Student: What stands out at this site on the target, an RluA family pseudouridine synthase from Bacteroidota?

Tutor: A loop proline, whose ring offers a small, rigid patch to pack against. All structures and binding outcomes here are computed predictions, not measurements.

Student: The target sequence is: MQNPEKTLKIIETFKVPLLEKKTRLQDLAPGMFQHIPTKSAVKKALKNKLVKINGISVNSGTFLLGGEIIELYQSNTEKNKPKIDIQLEVVFEDDYLALVNKPAGITVSGNKKWTLENALSSHLKKSSQPDALLNPEPIHRLDHPTSGILLIGKTASSVIQLNKLFENKNIQKTYFAVAIGKMALEGQIDTPIDDKASSTKYKVLATETSEKFDFLNLVVLYPKTGRKHQIRKHLASIGNPILGDSIYCEENKLLKGNGLYLHAASLEFFHPFIQENVLFKATITKKFQRLFPSFRF

The starting minibinder, our first lead, is: MSEELRAFVARELAAGGASPRIQLIILRARAEQKGFDPEAAEREARRRLRRYRRELRGLDAPSARRLRRRVEEILRELDAR

Co-folded model of the target and the binder:
């Protein structure tokens, strides 16, 4: 007697091949069925008695000898996927890659549950390409407090090709920042970072006077390299730290409560799969406009 | 046939969750079920993974390192056969 009120239909079968040694069902089952490709999905299917041998439900510890025909049943159970509470704007998406606008104050990747990386699968469509990744991969990183454009690979080949673009410096990156103090209207900063060659060009787009900070400058930046904290360190090194930078701004010049005024505005590169040059932009956050109300972004 | 085999193998290699040994057992079993020669499927897997390993050389971003590690793990299983 079926305990849950479910319609049960066989949707996949798998004939267990000859095994050199006996193997537990839980060890073989991930990858056995295309409908449940993850270990978590397999555990759920076993718990719900959707996996059977000769119509008899099996558990994760069942030993397989070879030759068994394993049946996967479909369930009408509407168990919801876990939701990651991160609002993520998708700027562009195709079958190979995506661009997202990372909010400030979240980590791209790591051993945490609440990362941009972990939110990607609920915001992006799975690629139809044979080499589609189970989990989309960020190609590069932005600092935790930095907002803006982030490139995502959806296939194994896109991870490889997009990483090559970064390695070969074949991606043009544009940032906006608000820098504190009197500064030259343009320049190039080549100070090494962690003993590695580093280069950032910049132009001042607008300057506003400020009672607390003397001058606030809207700066567009073109980093040629991508060292850790590069723009933040470079601007600080010439005496013009970024507004809201809790690490590189002196305490008496630190603006609290509005975060870091650094935004990854655009990426421009040759799309290796559609064979076209592309330019993708991430909408700037409103806090920049509030400081420069007459500027058109 | 070779394009269908290549697409099948690419899909099987992209599937996650199983250890490299189990993944190769499943690759062969499912290849046979779909009418492919299991040995041809393994040769195609080896060829594709060796290409990935070559193309991943020198790439140090986390996404590239993660893919390279997986590629190397599966190749070690293929080479142990």
């Amino acid at each position: 007697m079926q305990n849950p009120e479910k319609t049960l239909k066989i949707i996949e079968t798998f004939k267990v091949p000859l095994l050199e040694k006996k193997t537990r069902l839980q060890d073989l089952a991930p990858g056995m069925f295309q409908h449940i490709p993850t270990k978590s999905a397999v555990k759920k299917a076993l718990k719900n008695k959707l996996v059977k041998i000769n119509g008899i439900s099996v558990n994760s510890g069942t030993f397989l000898l070879g030759g068994e025909i394993i049946e996967l049943y479909q369930s009408n159970t509407e168990k919801n996927k876990p939701k990651i509470d991160i609002q993520l704007e998708v700027v562009f998406e195709d079958d190979y890659l995506a661009l997202v606008n990372k909010p400030a104050g979240i980590t791209v990747s790591g051993n945490k549950k609440w990362t941009l990386e972990n939110a990607l699968s609920s915001h992006l469509k799975k690629s139809s390409q044979p080499d589609a990744l189970l989990n989309p991969e960020p190609i590069h990183r932005l600092d935790h407090p930095t907002s803006g454009i982030l490139l995502i690979g959806k296939t194994a080949s896109s991870v490889i090709q997009l990483n090559k673009l970064f390695e070969n410096k074949n991606i043009q990156k544009t940032y906006f920042a608000v820098a504190i103090g009197k500064m030259a209207l343009e320049g190039q900063i080549d100070t090494p970072i962690d003993d590695k060659a580093s280069s950032t060009k910049y132009k001042v787009l607008a300057t506003e006077t400020s009672e607390k900070f003397d001058f606030l400058n809207l700066v567009v930046l073109y980093p040629k390299t991508g060292r850790k904290h590069q723009i933040r360190k470079h601007l600080a090194s010439i005496g013009n730290p970024i507004l809201g930078d809790s690490i590189y701004c002196e305490e008496n010049k630190l603006l609290k409560g509005n975060g870091l005024y650094l935004h990854a505005a655009s990426l421009e590169f040759f799309h290796p799969f559609i064979q076209e040059n592309v330019l993708f932009k991430a909408t700037i956050t409103k806090k920049f406009q509030r400081l420069f109300p007459s500027f058109r972004f | 046939m070779s394009e269908e085999l290549r697409a099948f193998v690419a899909r099987e290699l992209a599937a996650g969750g199983a250890s490299p040994r189990i993944q190769l057992i499943i690759l062969r079993a499912r290849a046979e079920q779909k009418g492919f020669d299991p040995e041809a499927a393994e040769r195609e897997a080896r060829r594709r993974l060796r290409r990935y390993r070559r193309e991943l050389r020198g790439l140090d971003a986390p996404s590239a390192r993660r893919l390279r590690r997986r590629v190397e793990e599966i190749l070690r299983e293929l080479d142990a056969r």

Does its I22N/I25P/Y52F mutant gain or lose predicted affinity?

Tutor: It loses heavily, with no reliable pose. Binder I22 originally packs against target D27 and L28, I25 against P17 and L19, and Y52 against A156 and I160. Proline may disrupt helix 2, but the mutations aren't tested separately.

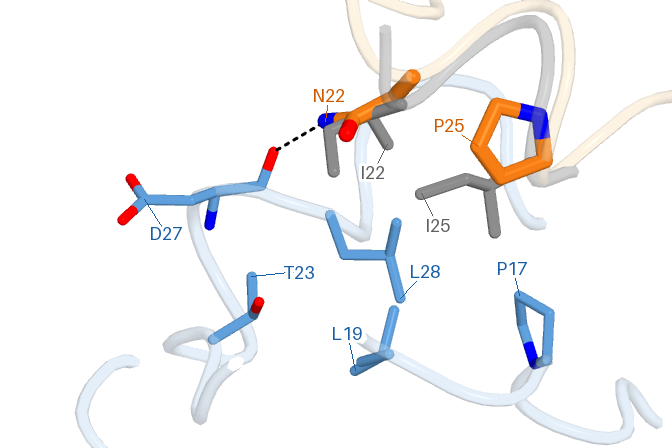
I22N/I25P near target P17, L19, D27 and L28, with old side chains gray, new ones orange and target residues blue. In every panel, a dashed line is a polar contact in that particular model; the discussion ignores those that don't recur across predictions.

Student: Does A7L/R11I enhance predicted binding?

Tutor: No, it reduces it sharply, leaving placement uncertain. In the lead's helix 1, A7 rests on that proline, target P130, and R11 hydrogen-bonds to it backbone to backbone. Branched replacements may crowd this close approach.

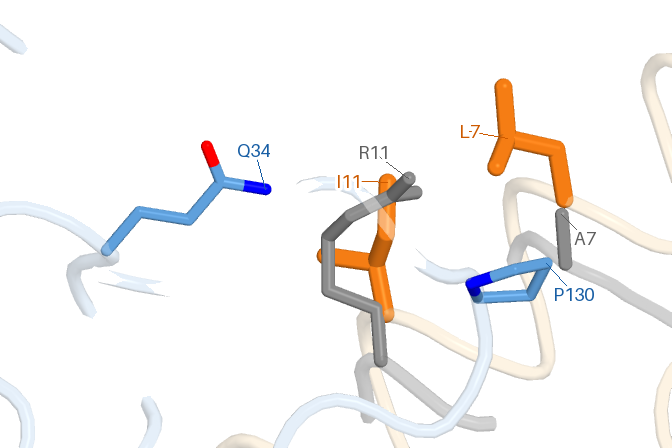
A7L/R11I near target Q34 and P130.

Student: Weaker or stronger in the model: I26Y/S63L?

Tutor: Much weaker, without a dependable pose. Binder I26 nestles against target F14, L28, G31 and M32, where tyrosine may be too large. S63, in helix 4, hydrogen-bonds to target N163, which leucine's side chain cannot do.

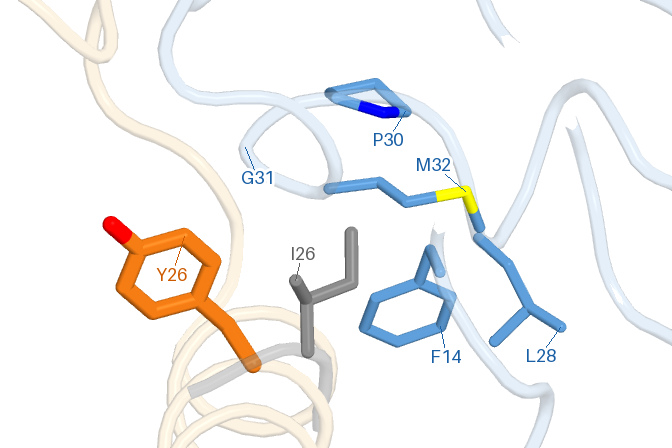
I26Y near target F14, L28, G31 and M32.

Student: Compared with the current lead, does A10K/R66H improve predicted binding?

Tutor: No, it declines steeply, and docking is uncertain. Binder A10 sits against target P130 and D131, while R66 forms salt bridges with E117 and E137. Histidine, shorter and mostly neutral, probably cannot replace those.

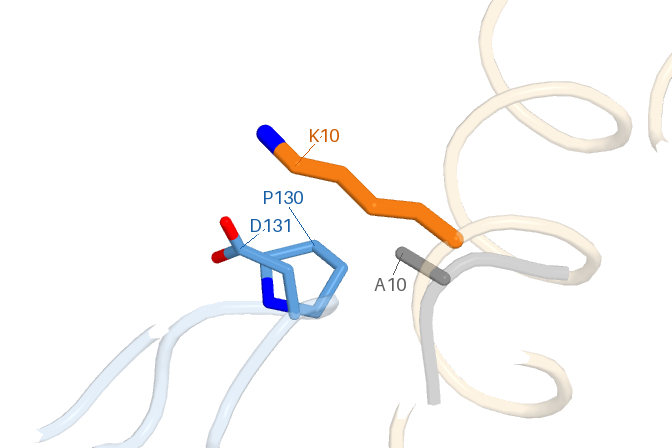
A10K near target P130 and D131.

Student: Tell me whether R30L gains or loses predicted affinity.

Tutor: It loses a lot, and no convincing pose emerges. R30, in helix 2, hydrogen-bonds to the backbone of target G31 and M32. Leucine's side chain cannot, and this design may depend on those bonds.

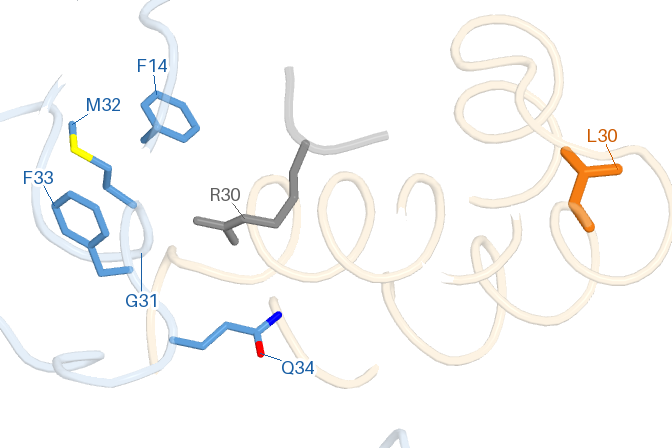
R30L overlaid near target F14, G31 and M32.

Student: Does I25E/I74F enhance modelled binding?

Tutor: Yes, and it becomes the current lead. Binder position 25 trades packing on target P17 and L19 for a like charge near E20, while position 74 makes no lasting contact before or after. Binder R30 picks up target F14, but the contacts don't really explain the gain.

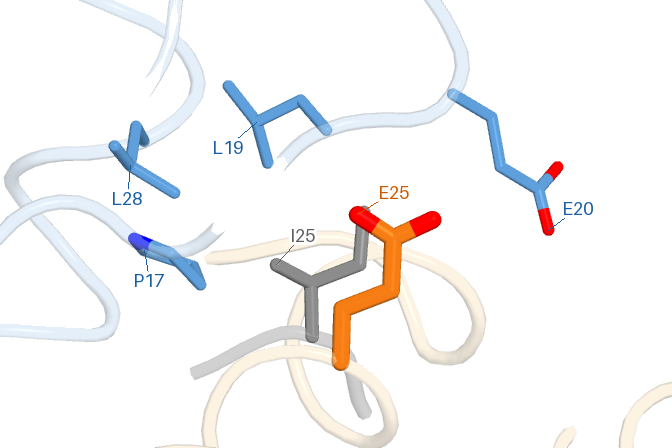
I25E near target P17, L19 and E20.

Student: Is A14L/S19P predicted weaker or stronger?

Tutor: Weaker. Binder position 14 gives up packing on target D131 and only grazes A132, L134 and A156; the new loop proline brushes target D27. Contacts shift elsewhere too, with binder Y52 losing target I160, so the binder may sit differently.

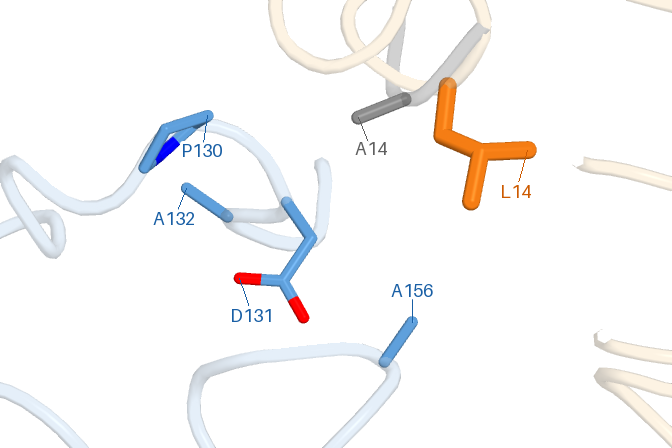
A14L near target D131, A132 and A156.

Student: Against the current lead, does E12K/E25L/F74I improve predicted binding?

Tutor: No, it falls drastically, with no trustworthy pose. Removing the like charge near target E20 sounds helpful, but this mutant also reverts F74 and reverses the charge at binder position 12, both without steady target contacts. The cause is unresolved.

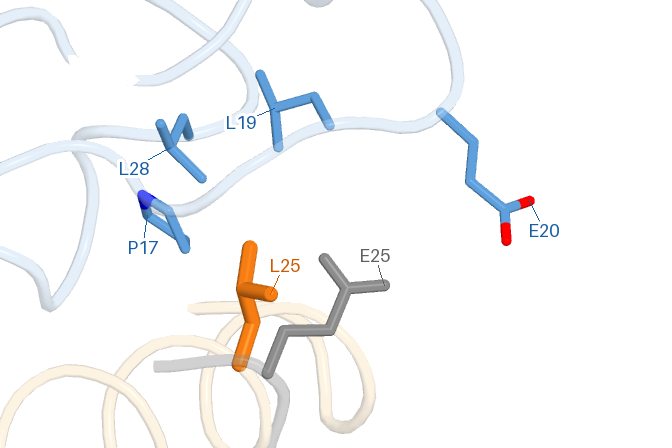
E25L near target P17, L19 and E20.

Student: Does G17D/Q33Y gain or lose computed affinity?

Tutor: It loses affinity. The binder's loop residue G17 skims target P30, P37 and K39, and Q33 skims K15; neither replacement holds a contact. Glycine may permit a turn that aspartate resists.

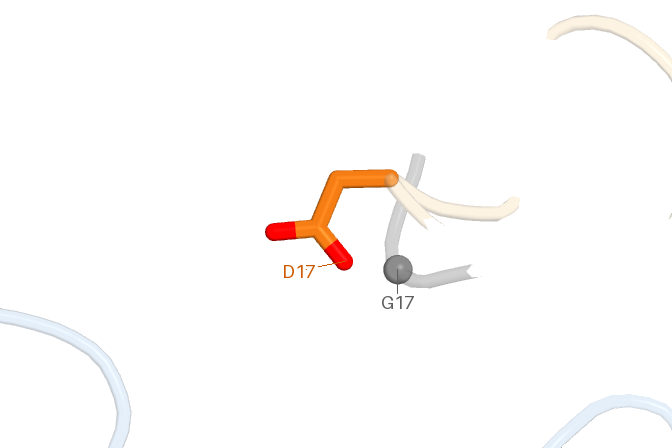
G17D overlaid, with no target residue close enough to draw.

Student: Does Q33K enhance predicted binding?

Tutor: No, it reduces it greatly, and the pose becomes doubtful. Q33, in helix 2, lies just within reach of target K15, so lysine might be repelled, though so light a contact hardly explains so large a drop.

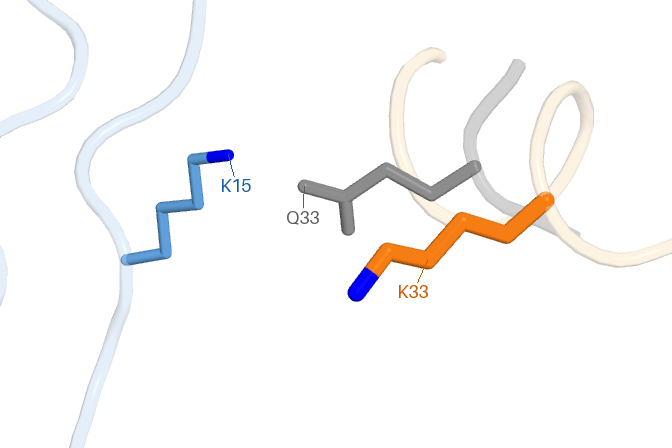
Q33K near target K15.

Student: Weaker or stronger, as modelled: R11Y/S63V?

Tutor: Far weaker, with no clear placement. Binder R11 packs on target P130 besides bonding to its backbone, and tyrosine may fit poorly there. Valine, like leucine earlier, removes the S63 hydroxyl facing target N163.

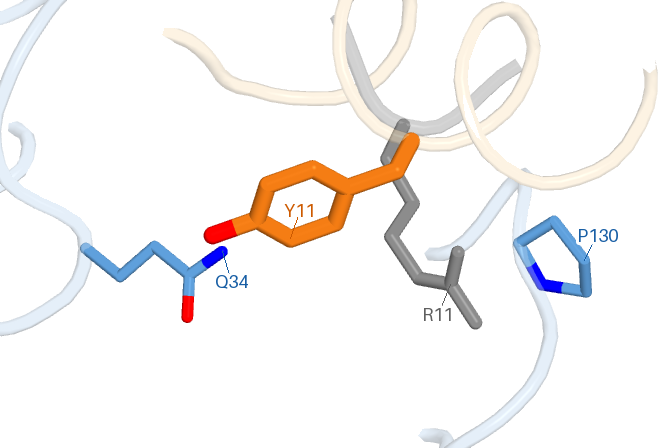
R11Y overlaid near target Q34 and P130.

Student: Does A14L/A15Q improve on the current lead's predicted binding?

Tutor: Yes, and both mutations carry forward. In helix 1, L14 keeps alanine's packing on target D131, while Q15 reaches where alanine didn't, hydrogen-bonding to K126 and packing on A132. Binder G17 and Q23 also gain bonds to the target backbone. Since A14L fared worse with S19P, glutamine plausibly matters, but it isn't tested alone.

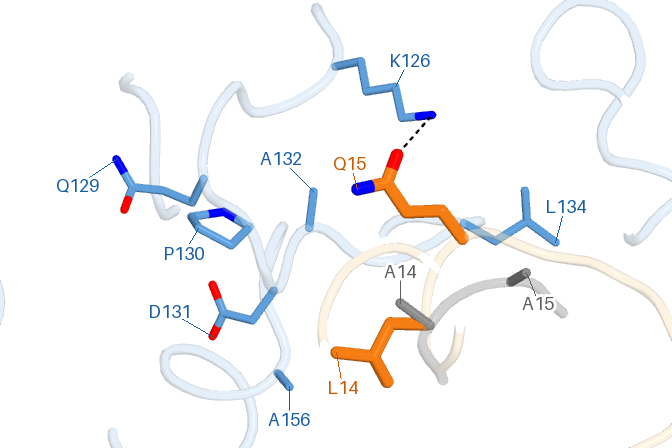
A14L/A15Q near target K126, D131 and A132.

Student: Tell me whether S19P gains or loses predicted affinity.

Tutor: It gains, making a new lead. Serine has no stable contact and proline only brushes target D27, so loop stiffening may be the benefit. Its earlier showing beside A14L, without Q15, suggests that context matters.

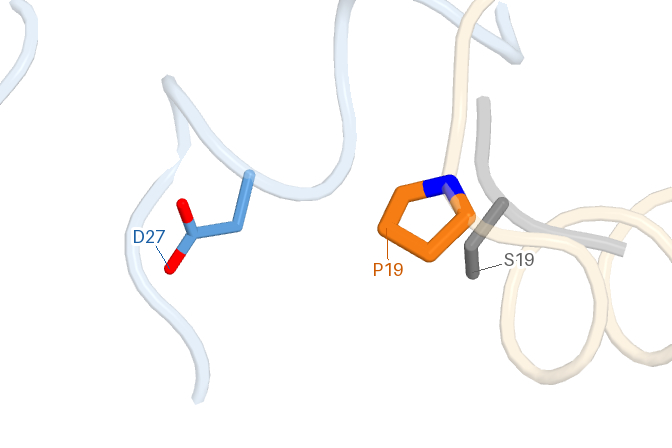
S19P near target D27.

Student: Does Q15F/R66Q enhance computed binding?

Tutor: No, it reduces it severely, without a credible pose. Phenylalanine cannot make Q15's hydrogen bond to target K126, and glutamine lacks R66's charge for target E117 and E137. Either loss could be responsible.

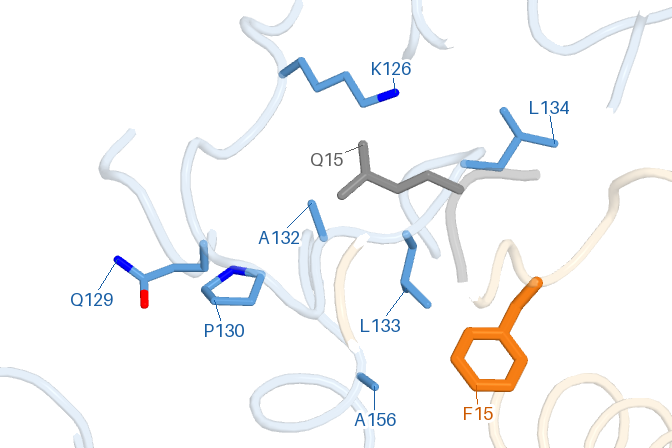
Q15F overlaid near target K126 and A132.

Student: Is E12Q/R30L/A61S predicted weaker or stronger?

Tutor: Stronger, so it becomes the current lead. Binder loop position 61 goes from grazing target I139 and N163 to hydrogen-bonding with N163, while position 12 still just brushes G31. L30 surrenders arginine's contacts with target F14 and M32. R30L alone was damaging earlier, so the bonds added since, or its companion mutations, may compensate.

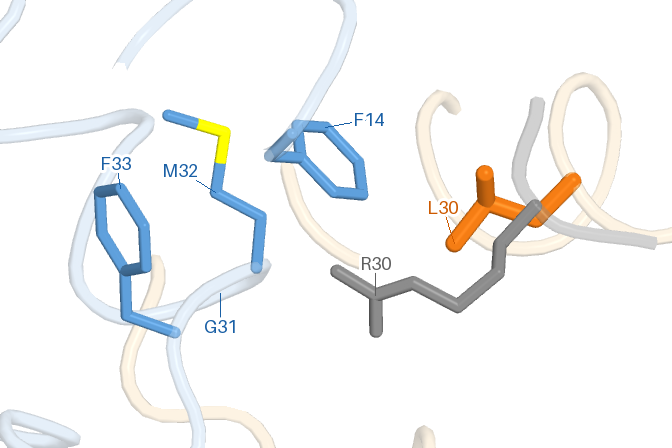
R30L near target F14, G31 and M32.

Student: Compared with the current lead, does Q23G/A29Q improve predicted binding?

Tutor: No, it declines greatly. Glycine removes Q23's hydrogen bond to the target G31 backbone and may loosen helix 2. Q29 only skims target P17, where alanine packs. Binder G17 also loses its bond to target P30, and L14 its contact with A156.

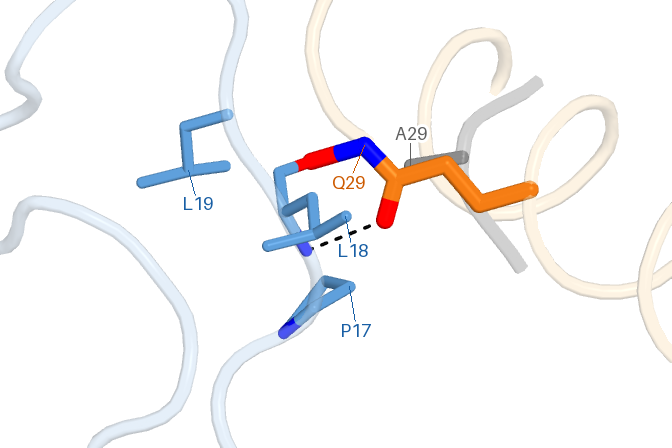
A29Q near target P17, L18 and L19.

Student: Does P19T/S61G/S63D gain or lose predicted affinity?

Tutor: It loses substantially, with no settled pose. The mutations remove the binder proline now resting on target D27 and both serines bonding to N163. Aspartate at 63 may also be repelled by target E137.

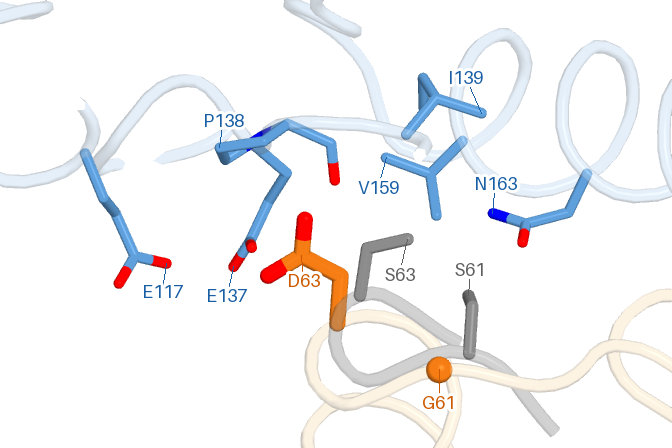
S61G/S63D overlaid near target E117, E137 and N163.

Student: Which design is best overall?

Tutor: The lead carrying E12Q/A14L/A15Q/S19P/I25E/R30L/A61S/I74F, predicted to bind far better than the start, with a confidently modelled interface.

Its sequence is: MSEELRAFVARQLLQGGAPPRIQLEILRALAEQKGFDPEAAEREARRRLRRYRRELRGLDSPSARRLRRRVEEFLRELDAR

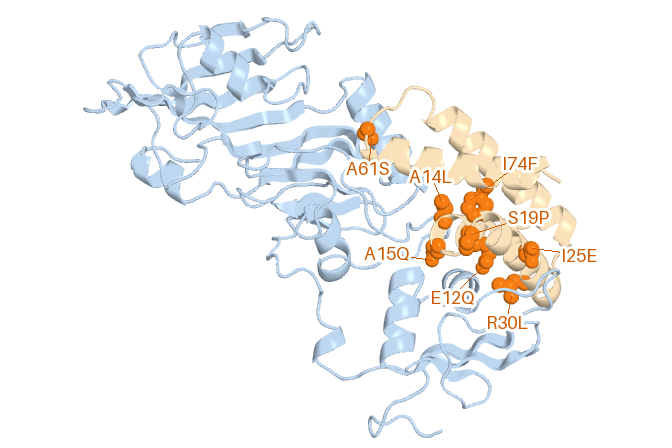
The final complex, with the target pale blue, the binder pale orange and side chains differing from the start as orange spheres.

Student: What does this target want from a binder?

Tutor: Around target P130, the predictions favor small A7 and A10 with R11's backbone bond, then L14 against target D131 and A156, and polar Q15 reaching target K126.

For the target stretch from P17 to G31, they favor nonpolar binder residues I22, I26 and A29, a G17 and P19 loop, and Q23 bonding to the backbone. Binder Y52, L56 and L67 cover target I160, serines 61 and 63 hydrogen-bond to target N163, and positive R66 pairs with target E117 and E137. Binder E25 and F74 stay, though their role is unexplained.

The predictions argue against lysine at binder position 33. More tentatively, since these mutations come in groups, they disfavor bulk near target P130, proline or glycine within helix 2, and loss of the polar or charged groups at binder positions 15, 23, 63 and 66.